The target is a bacterial EndoU nuclease domain-containing protein from Elstera: MRYFGANLGLVVLFTVAASGAQAACSLPTWSGGSVPVNQEHVFCGEITGGTPKGYHSATVIPPAAGKTVVSISGIAPISNGLYNATPRFSNGSTKLSTFFPNACTQAQIVTSVQYAYAHNGGPVAPWGISGMSAPPTGGAAYCLNSAGQAFEIRMGTIGSGSSLKINTAFPR

The starting design is a 70-residue minibinder: QDDASSSFSADDMLLRMLPLQRKLRRLLARRASSSSGGGDDDEELMMQIMDAMEEYEELFYALMEQMQQV

Co-folded model of the target and the binder:
């Protein structure tokens, strides 16, 4: 008979326990450009104090790929080519969100938000500012609806001067 | 797969909007009383206002869109 030594294997199986509550947004929180956009808010969604926030693109970071939004339901088209839907967040909470067209990339959405900011018409009651996602001539750099048309983007900012940032942006 | 409002019904939207409206009144009142510019507290308050306004506005326009279908 032969003995096969019982080595010590350390077994460490890992659980994974998600290391941490990884509100892992695989994007940097702030975009590049002179007026950065909160990409975590727009593309990943956020949970603060139990409150769900954001998530306005279902295709840049799809629910199955992200860790903050786990699903969306209730897709309801809007007459301007956008849609509403209800993301469910990892803590079980939900909020209704309005979504950029699915064909738009992360870069197109950021460019359109920054364009809308640079060409906004000033404060819009009851809050925030508003601008269009592209100039009238459009262009491949911008997020457009399926008819090739620009749409309104609503925005809120924090900071001032050189510290100004677009903290929230959603299409309307 | 149920009815035409398989996402939120109009009643559900209204029920979610009421507490947001109360929250917004309270936050805006705090902003007015602390307008002397308290740095981080002001930014946090503005972010809470933005979050509540965003959700309220999205519910409001979703309700209006649903009413056009009725």
């Amino acid at each position: 008979m032969r003995y096969f030594g019982a080595n010590l294997g350390l077994v460490v199986l890992f659980t994974v326990a998600a290391s941490g509550a990884q509100a892992a947004c695989s994007l940097p929180t702030w975009s590049g450009g002179s007026v950065p956009v909160n990409q975590e808010h727009v593309f990943c969604g956020e949970i603060t104090g139990g409150t769900p926030k954001g998530y306005h693109s279902a295709t840049v970071i799809p629910p199955a790929a992200g860790k903050t939004v786990v699903s969306i339901s209730g897709i309801a088209p809007i007459s301007n080519g956008l849609y509403n839907a209800t993301p469910r967040f990892s803590n079980g909470s939900t909020k209704l969100s309005t979504f950029f067209p699915n064909a738009c990339t992360q870069a197109q959405i950021v460019t359109s938000v920054q364009y809308a900011y640079a060409h906004n018409g000033g404060p819009v009651a009851p809050w925030g500012i508003s601008g269009m996602s592209a100039p009238p001539t459009g262009g491949a750099a911008y997020c457009l609806n399926s008819a090739g048309q620009a749409f309104e983007i609503r925005m809120g900012t924090i900071g001032s001067g050189s510290s100004l940032k677009i903290n929230t942006a959603f299409p309307r | 797969q149920d009815d035409a409002s398989s996402s939120f019904s109009a009643d559900d939207m209204l029920l979610r909007m009421l507490p947001l409206q109360r929250k917004l009144r309270r936050l805006l009142a705090r902003r007015a009383s602390s307008s002397s510019g308290g740095g981080d507290d002001d930014e946090e308050l503005m972010m809470q206002i933005m979050d509540a306004m965003e959700e309220y506005e999205e519910l409001f326009y979703a309700l209006m869109e649903q009413m056009q279908q009725v």

The site is mostly strands and loops. The binder's second helix runs from target I158, past W127 and F170, to L96 and I78, presenting acidic side chains to target K53, K95, R154 and R172. All structures and outcomes here are computed predictions, unverified by experiment.

## Mutant 1

Q: What does E58N do to predicted affinity for the target?

A: It leaves it about unchanged. Asparagine gives up the salt bridge to target K95 and contact with F170, but keeps the hydrogen bond to the T98 backbone and gains L96, which may compensate. The starting sequence remains the working design.

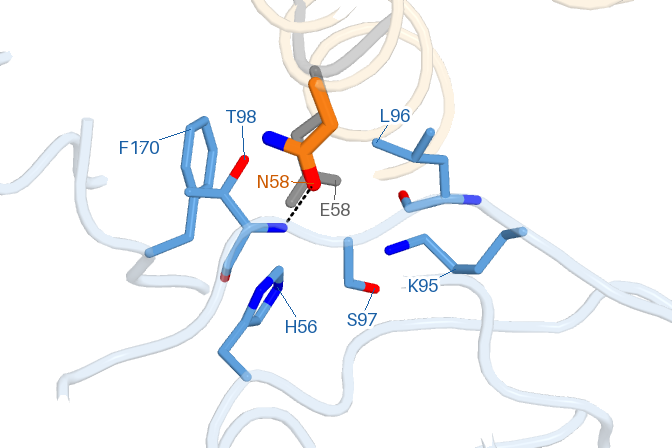
E58N near target K95, L96 and T98, with the old side chain gray, the new one orange and target residues blue. Dashes in these pictures mark polar contacts in a single prediction; the discussion ignores those that don't recur across predictions.

## Mutant 2

Q: Is the E58Q mutant predicted to bind worse than the working design?

A: Yes, it is worse, and is dropped. Glutamine hydrogen-bonds to target H56 and K95 but loses both the salt bridge and the T98 backbone bond. Since asparagine also lacks the charge, the backbone bond may be the difference.

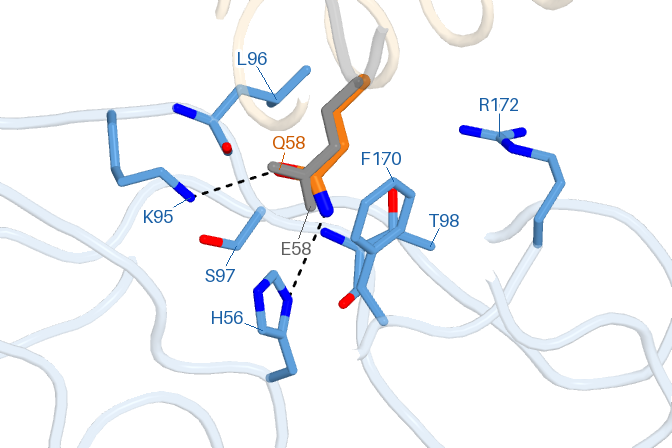
E58Q near target H56, K95 and T98.

## Mutant 3

Q: If built, would the M53Y mutant be expected to outbind the working design?

A: Most likely, yes. Methionine rests against target W127, while tyrosine reaches both W127 and P126. A flat aromatic side chain plausibly suits the two rings of this loop. M53Y joins the working design.

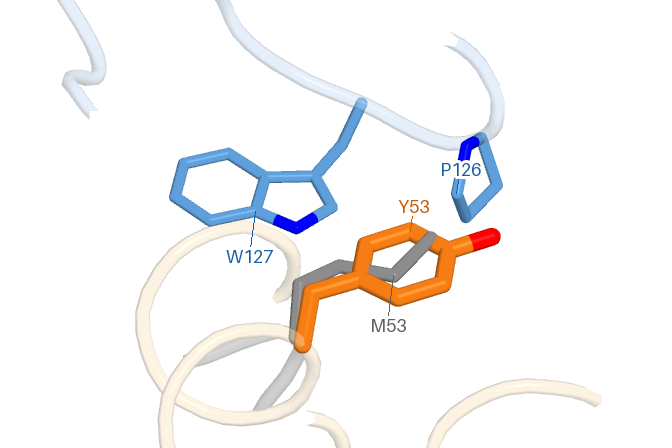
M53Y beside target P126 and W127.

## Mutant 4

Q: Where does S7D fall in predicted binding: stronger, weaker or no change?

A: No change. In the binder's loop, serine grazes target G74, whereas aspartate hydrogen-bonds to S73. That bond may only repay the cost of shedding water. Serine stays.

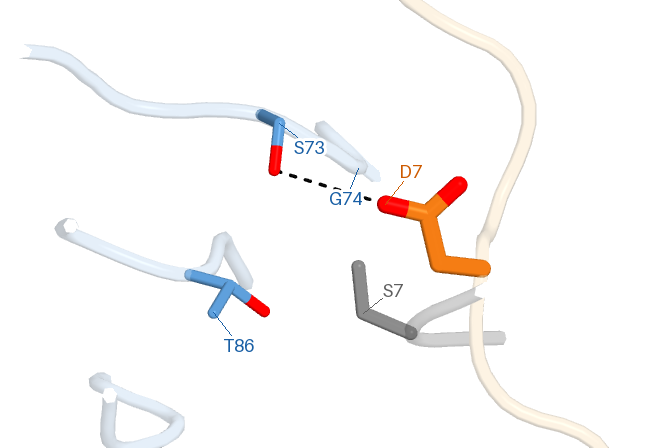
S7D near target S73, G74 and T86.

## Mutant 5

Q: What do E43F, E57P and L59F together do to predicted affinity?

A: They lower it sharply and are rejected. The original residues meet target I158 (position 43), W127, F170, R154 and R172 (position 57), and L96 (position 59). The mutant cannot be placed reliably, so its contacts are unknown. Proline removes a salt-bridging charge and may distort the helix, but the three effects cannot be separated here.

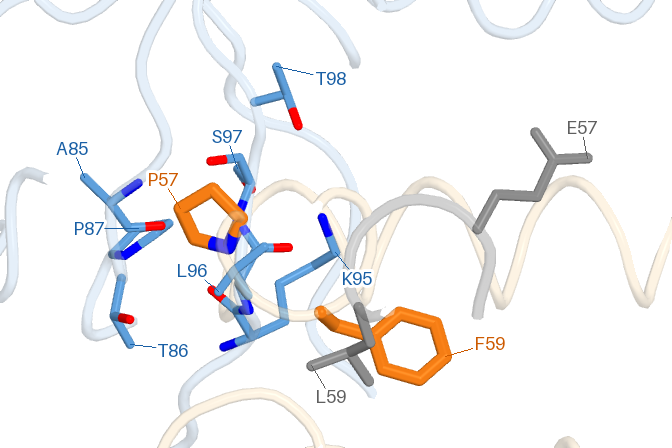
E57P and L59F laid onto the earlier design's pose, near target K95, L96 and S97.

## Mutant 6

Q: Is Y61E worse than the working design in modelled binding?

A: Yes, it is worse. Glutamate keeps tyrosine's contact with target R172 and even adds a salt bridge. However, binder E57 loses target W127, and binder A62 loses target L96. A second acid at that arginine may disturb its neighbors. Tyrosine stays.

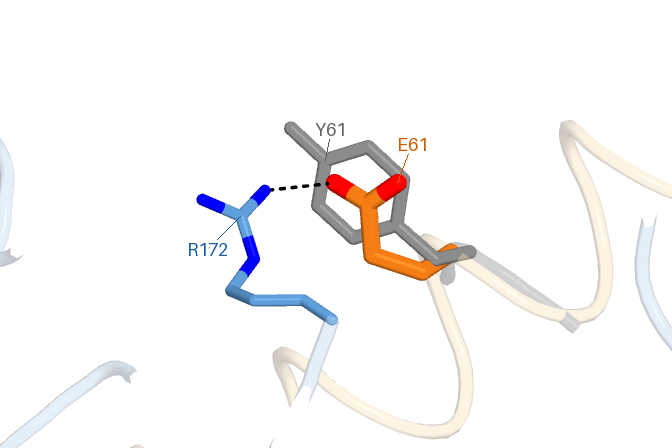
Y61E beside target R172.

## Mutant 7

Q: Would a mutant with R16E, E57A and L59E beat the working design?

A: Probably not; it is predicted to fall far short and is discarded. Position 16 loses its hydrogen bond to target T94, and position 59 now only brushes target L96. Alanine at 57 still touches target W127 but forfeits the salt bridges to R154 and R172. Those are a plausible major cost, though this mutant does not isolate them.

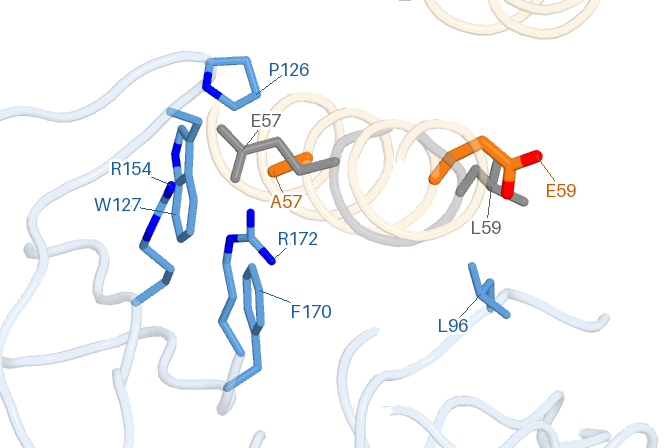
E57A and L59E with target L96, W127, R154 and R172.

## Mutant 8

Q: Does M50L count as a stronger binder, a weaker binder or no change in the prediction?

A: No change. Leucine keeps target W127, G156 and T157 while losing N167 and T168. Either hydrophobic side chain seems adequate for this patch, and methionine remains.

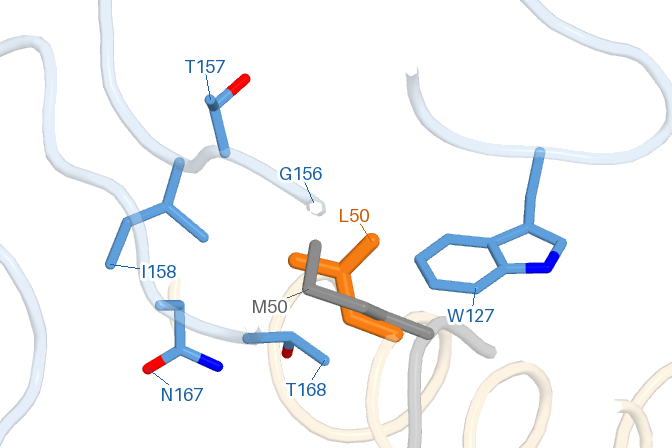
M50L among target W127, G156, T157, N167 and T168.

## Mutant 9

Q: What does E54M do to computed affinity?

A: It lowers it greatly. Glutamate hydrogen-bonds to target H41, H56 and T168. Methionine lies against target R154, M155 and F170 but makes none of those bonds, suggesting that nonpolar contact cannot replace this polar network. E54 is retained.

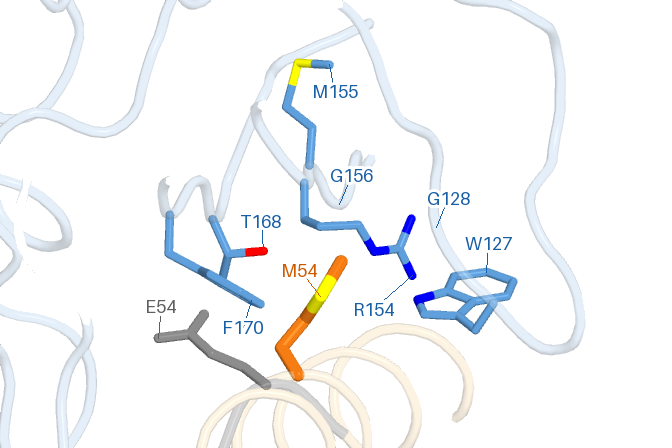
E54M near target R154, M155, T168 and F170.

## Mutant 10

Q: Is the L59F mutant expected to bind worse than the working design?

A: Yes, far worse, so leucine stays. Both side chains sit against target L96, and binder R16 loses its hydrogen bond to target T94. The bulkier ring may fit poorly, but the contacts do not explain so large a drop.

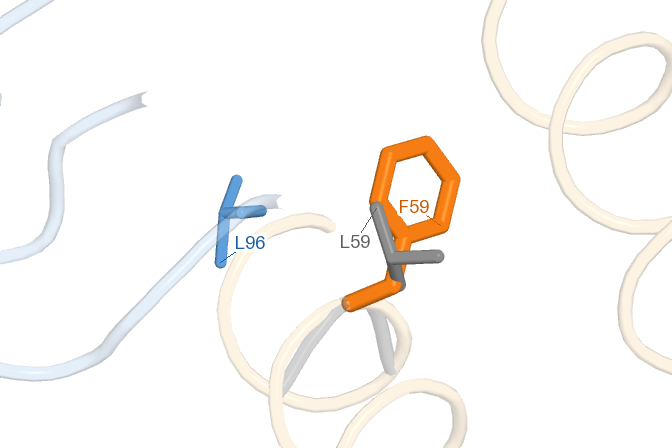
L59F beside target L96.

## Mutant 11

Q: If E54Q, E57D and E65D were built in together, would the result beat the working design?

A: Probably not; predicted binding falls far short, and none is kept. Glutamine at 54 holds target H41 and H56 but loses T168. Aspartate at 57 loses both arginine salt bridges, and aspartate at 65 loses its hydrogen bonds to target S79. Both aspartates preserve charge, so reach may matter, although no single substitution can be blamed.

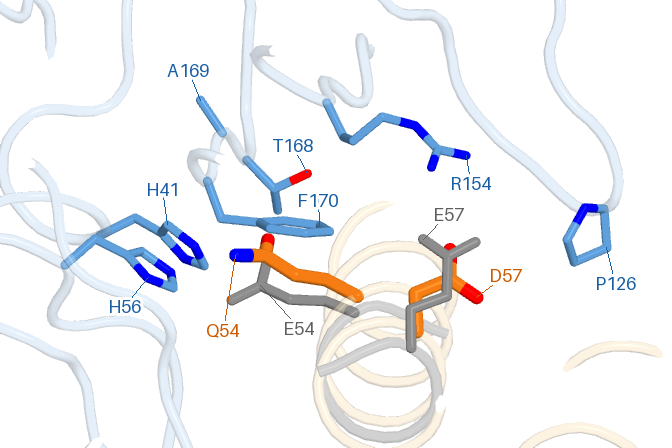
E54Q and E57D near target H41, H56, R154 and T168.

## Mutant 12

Q: Which prediction fits S7D, F8W and M46V together: stronger binder, weaker binder or no change?

A: Stronger binder. In the working design, S7 only skims target G74, and F8 and M46 make no lasting contact. Now D7 hydrogen-bonds to target S73 and T86, W8 bonds to target T86 and leans on L96, and V46 lightly touches target T157 and I158. Better anchoring of the binder's loop is a reasonable explanation, but S7D alone is neutral and the credit belongs to the set. All three are carried forward.

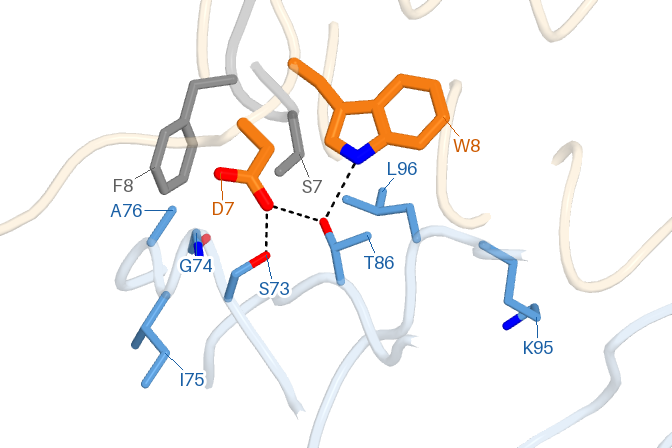
F8W and S7D near target S73, T86 and L96.

## Mutant 13

Q: What does M50L do to predicted affinity in this updated working design?

A: Again it leaves it about unchanged. Leucine retains target W127 and G156 but loses T157, I158, N167 and T168, so methionine's extra reach appears dispensable. The substitution is not adopted.

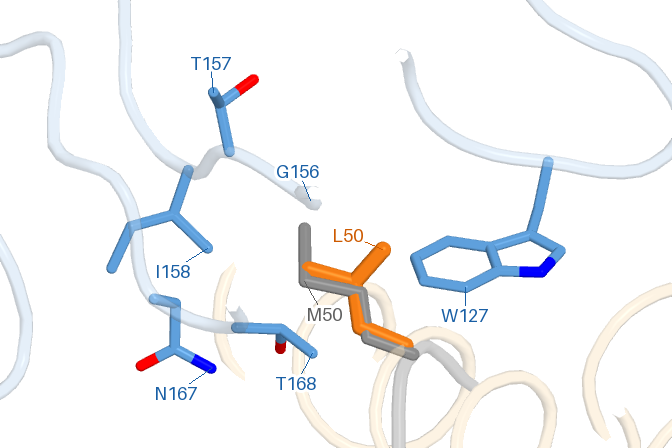
M50L with target W127, G156, I158 and T168.

## Mutant 14

Q: Is a mutant with S6L, D40P and M47K predicted to bind worse than the working design?

A: No, it is equivalent. Where serine grazes the surface, leucine settles against target A76, N84 and L96. Position 40 still has no stable contact, and lysine at 47 meets target I158 and N167 as methionine does. The added packing brings no net gain, and none is kept.

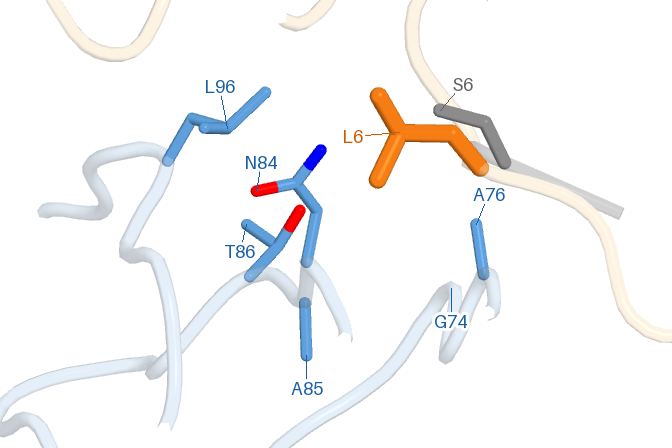
S6L near target A76, N84 and L96.

## Mutant 15

Q: Would S5G, M47K and Q48D together outbind the working design?

A: Probably not; they are predicted to be even. Glycine turns a glancing contact into a backbone hydrogen bond with target I75, and lysine preserves the contacts at 47. Position 48, previously unengaged, gains a salt bridge to target K53. Competition from water may blunt these polar gains. The working design stands.

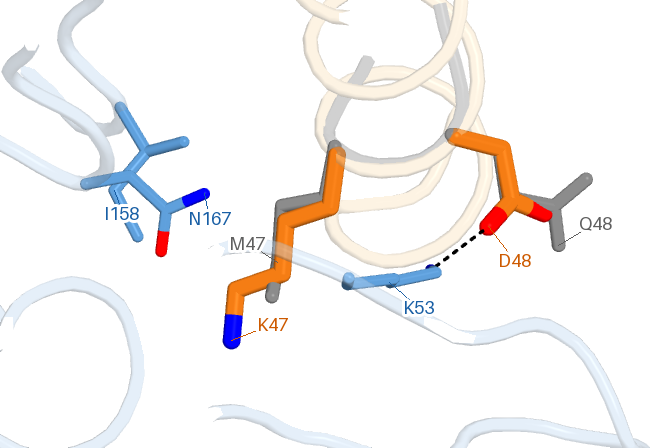
M47K and Q48D near target K53, I158 and N167.

## Mutant 16

Q: Where do S5L, M50D and E58L together belong in predicted binding: stronger, weaker or no change?

A: Much weaker, so they are set aside. Position 5 remains a marginal contact. Aspartate at 50 hydrogen-bonds to target T168 but loses most of methionine's packing. Leucine at 58 forfeits the target K95 salt bridge and T98 backbone bond. The binder shifts, and its W8 leaves target T86 and L96. Reversing polarity at two interface positions may be responsible.

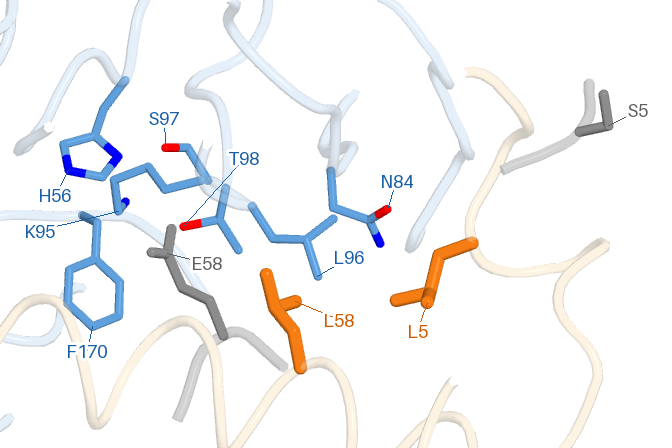
E58L and S5L with target N84, K95, L96 and T98.

## Mutant 17

Q: What do A4V, E44D and V70I do to modelled affinity?

A: They leave it about the same. Position 4 gains a faint touch on target I75 and P77, position 44 loses one on target T48, and position 70 stays unengaged. These sites seem peripheral, and the substitutions are not kept.

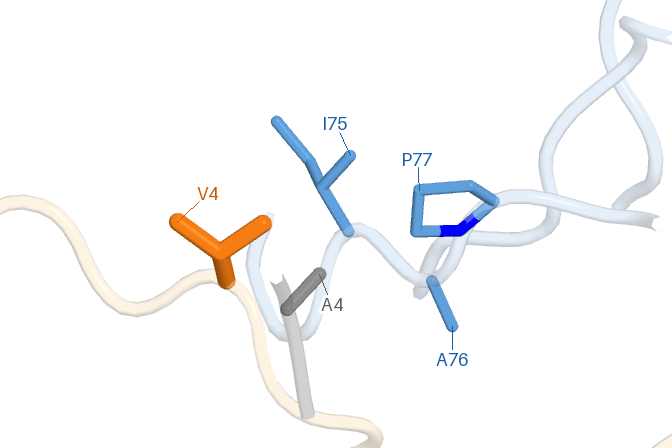
A4V near target I75, A76 and P77.

## What this target wants

The best design by predicted binding carries S7D, F8W, M46V and M53Y: QDDASSDWSADDMLLRMLPLQRKLRRLLARRASSSSGGGDDDEELVMQIMDAYEEYEELFYALMEQMQQV

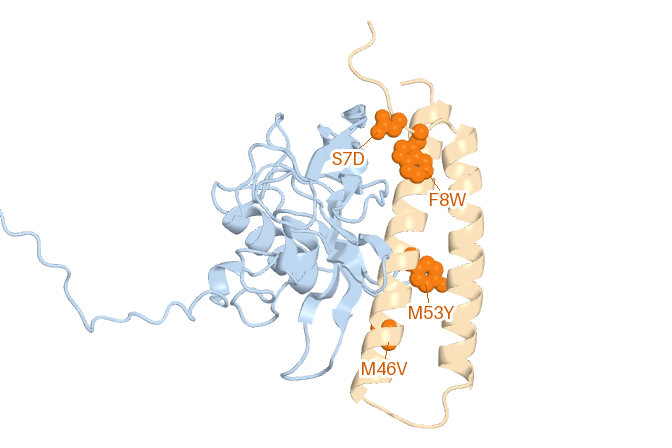
The whole final complex, with the target pale blue, the binder pale orange and side chains that differ from the start as orange spheres.

The predictions favor a helix with well-placed glutamates: E54 for target H41, H56 and T168, and probably E57 for target R154 and R172. Binder position 58 accepts glutamate or asparagine, both of which bond to the target's T98 backbone.

Around these, they favor methionine or leucine at 50, tyrosine at 53 against target P126 and W127, leucine at 59 on target L96, and tyrosine at 61 beside target R172. In the binder's loop, D7 and W8 are favored as a set with V46 in the helix.

They disfavor methionine at 54, glutamine at 58, phenylalanine at 59 and glutamate at 61. Combined substitutions also caution against shortening the interface glutamates, putting proline at 57 or placing an acid at 50. An extra hydrogen bond or salt bridge does not by itself ensure better predicted binding.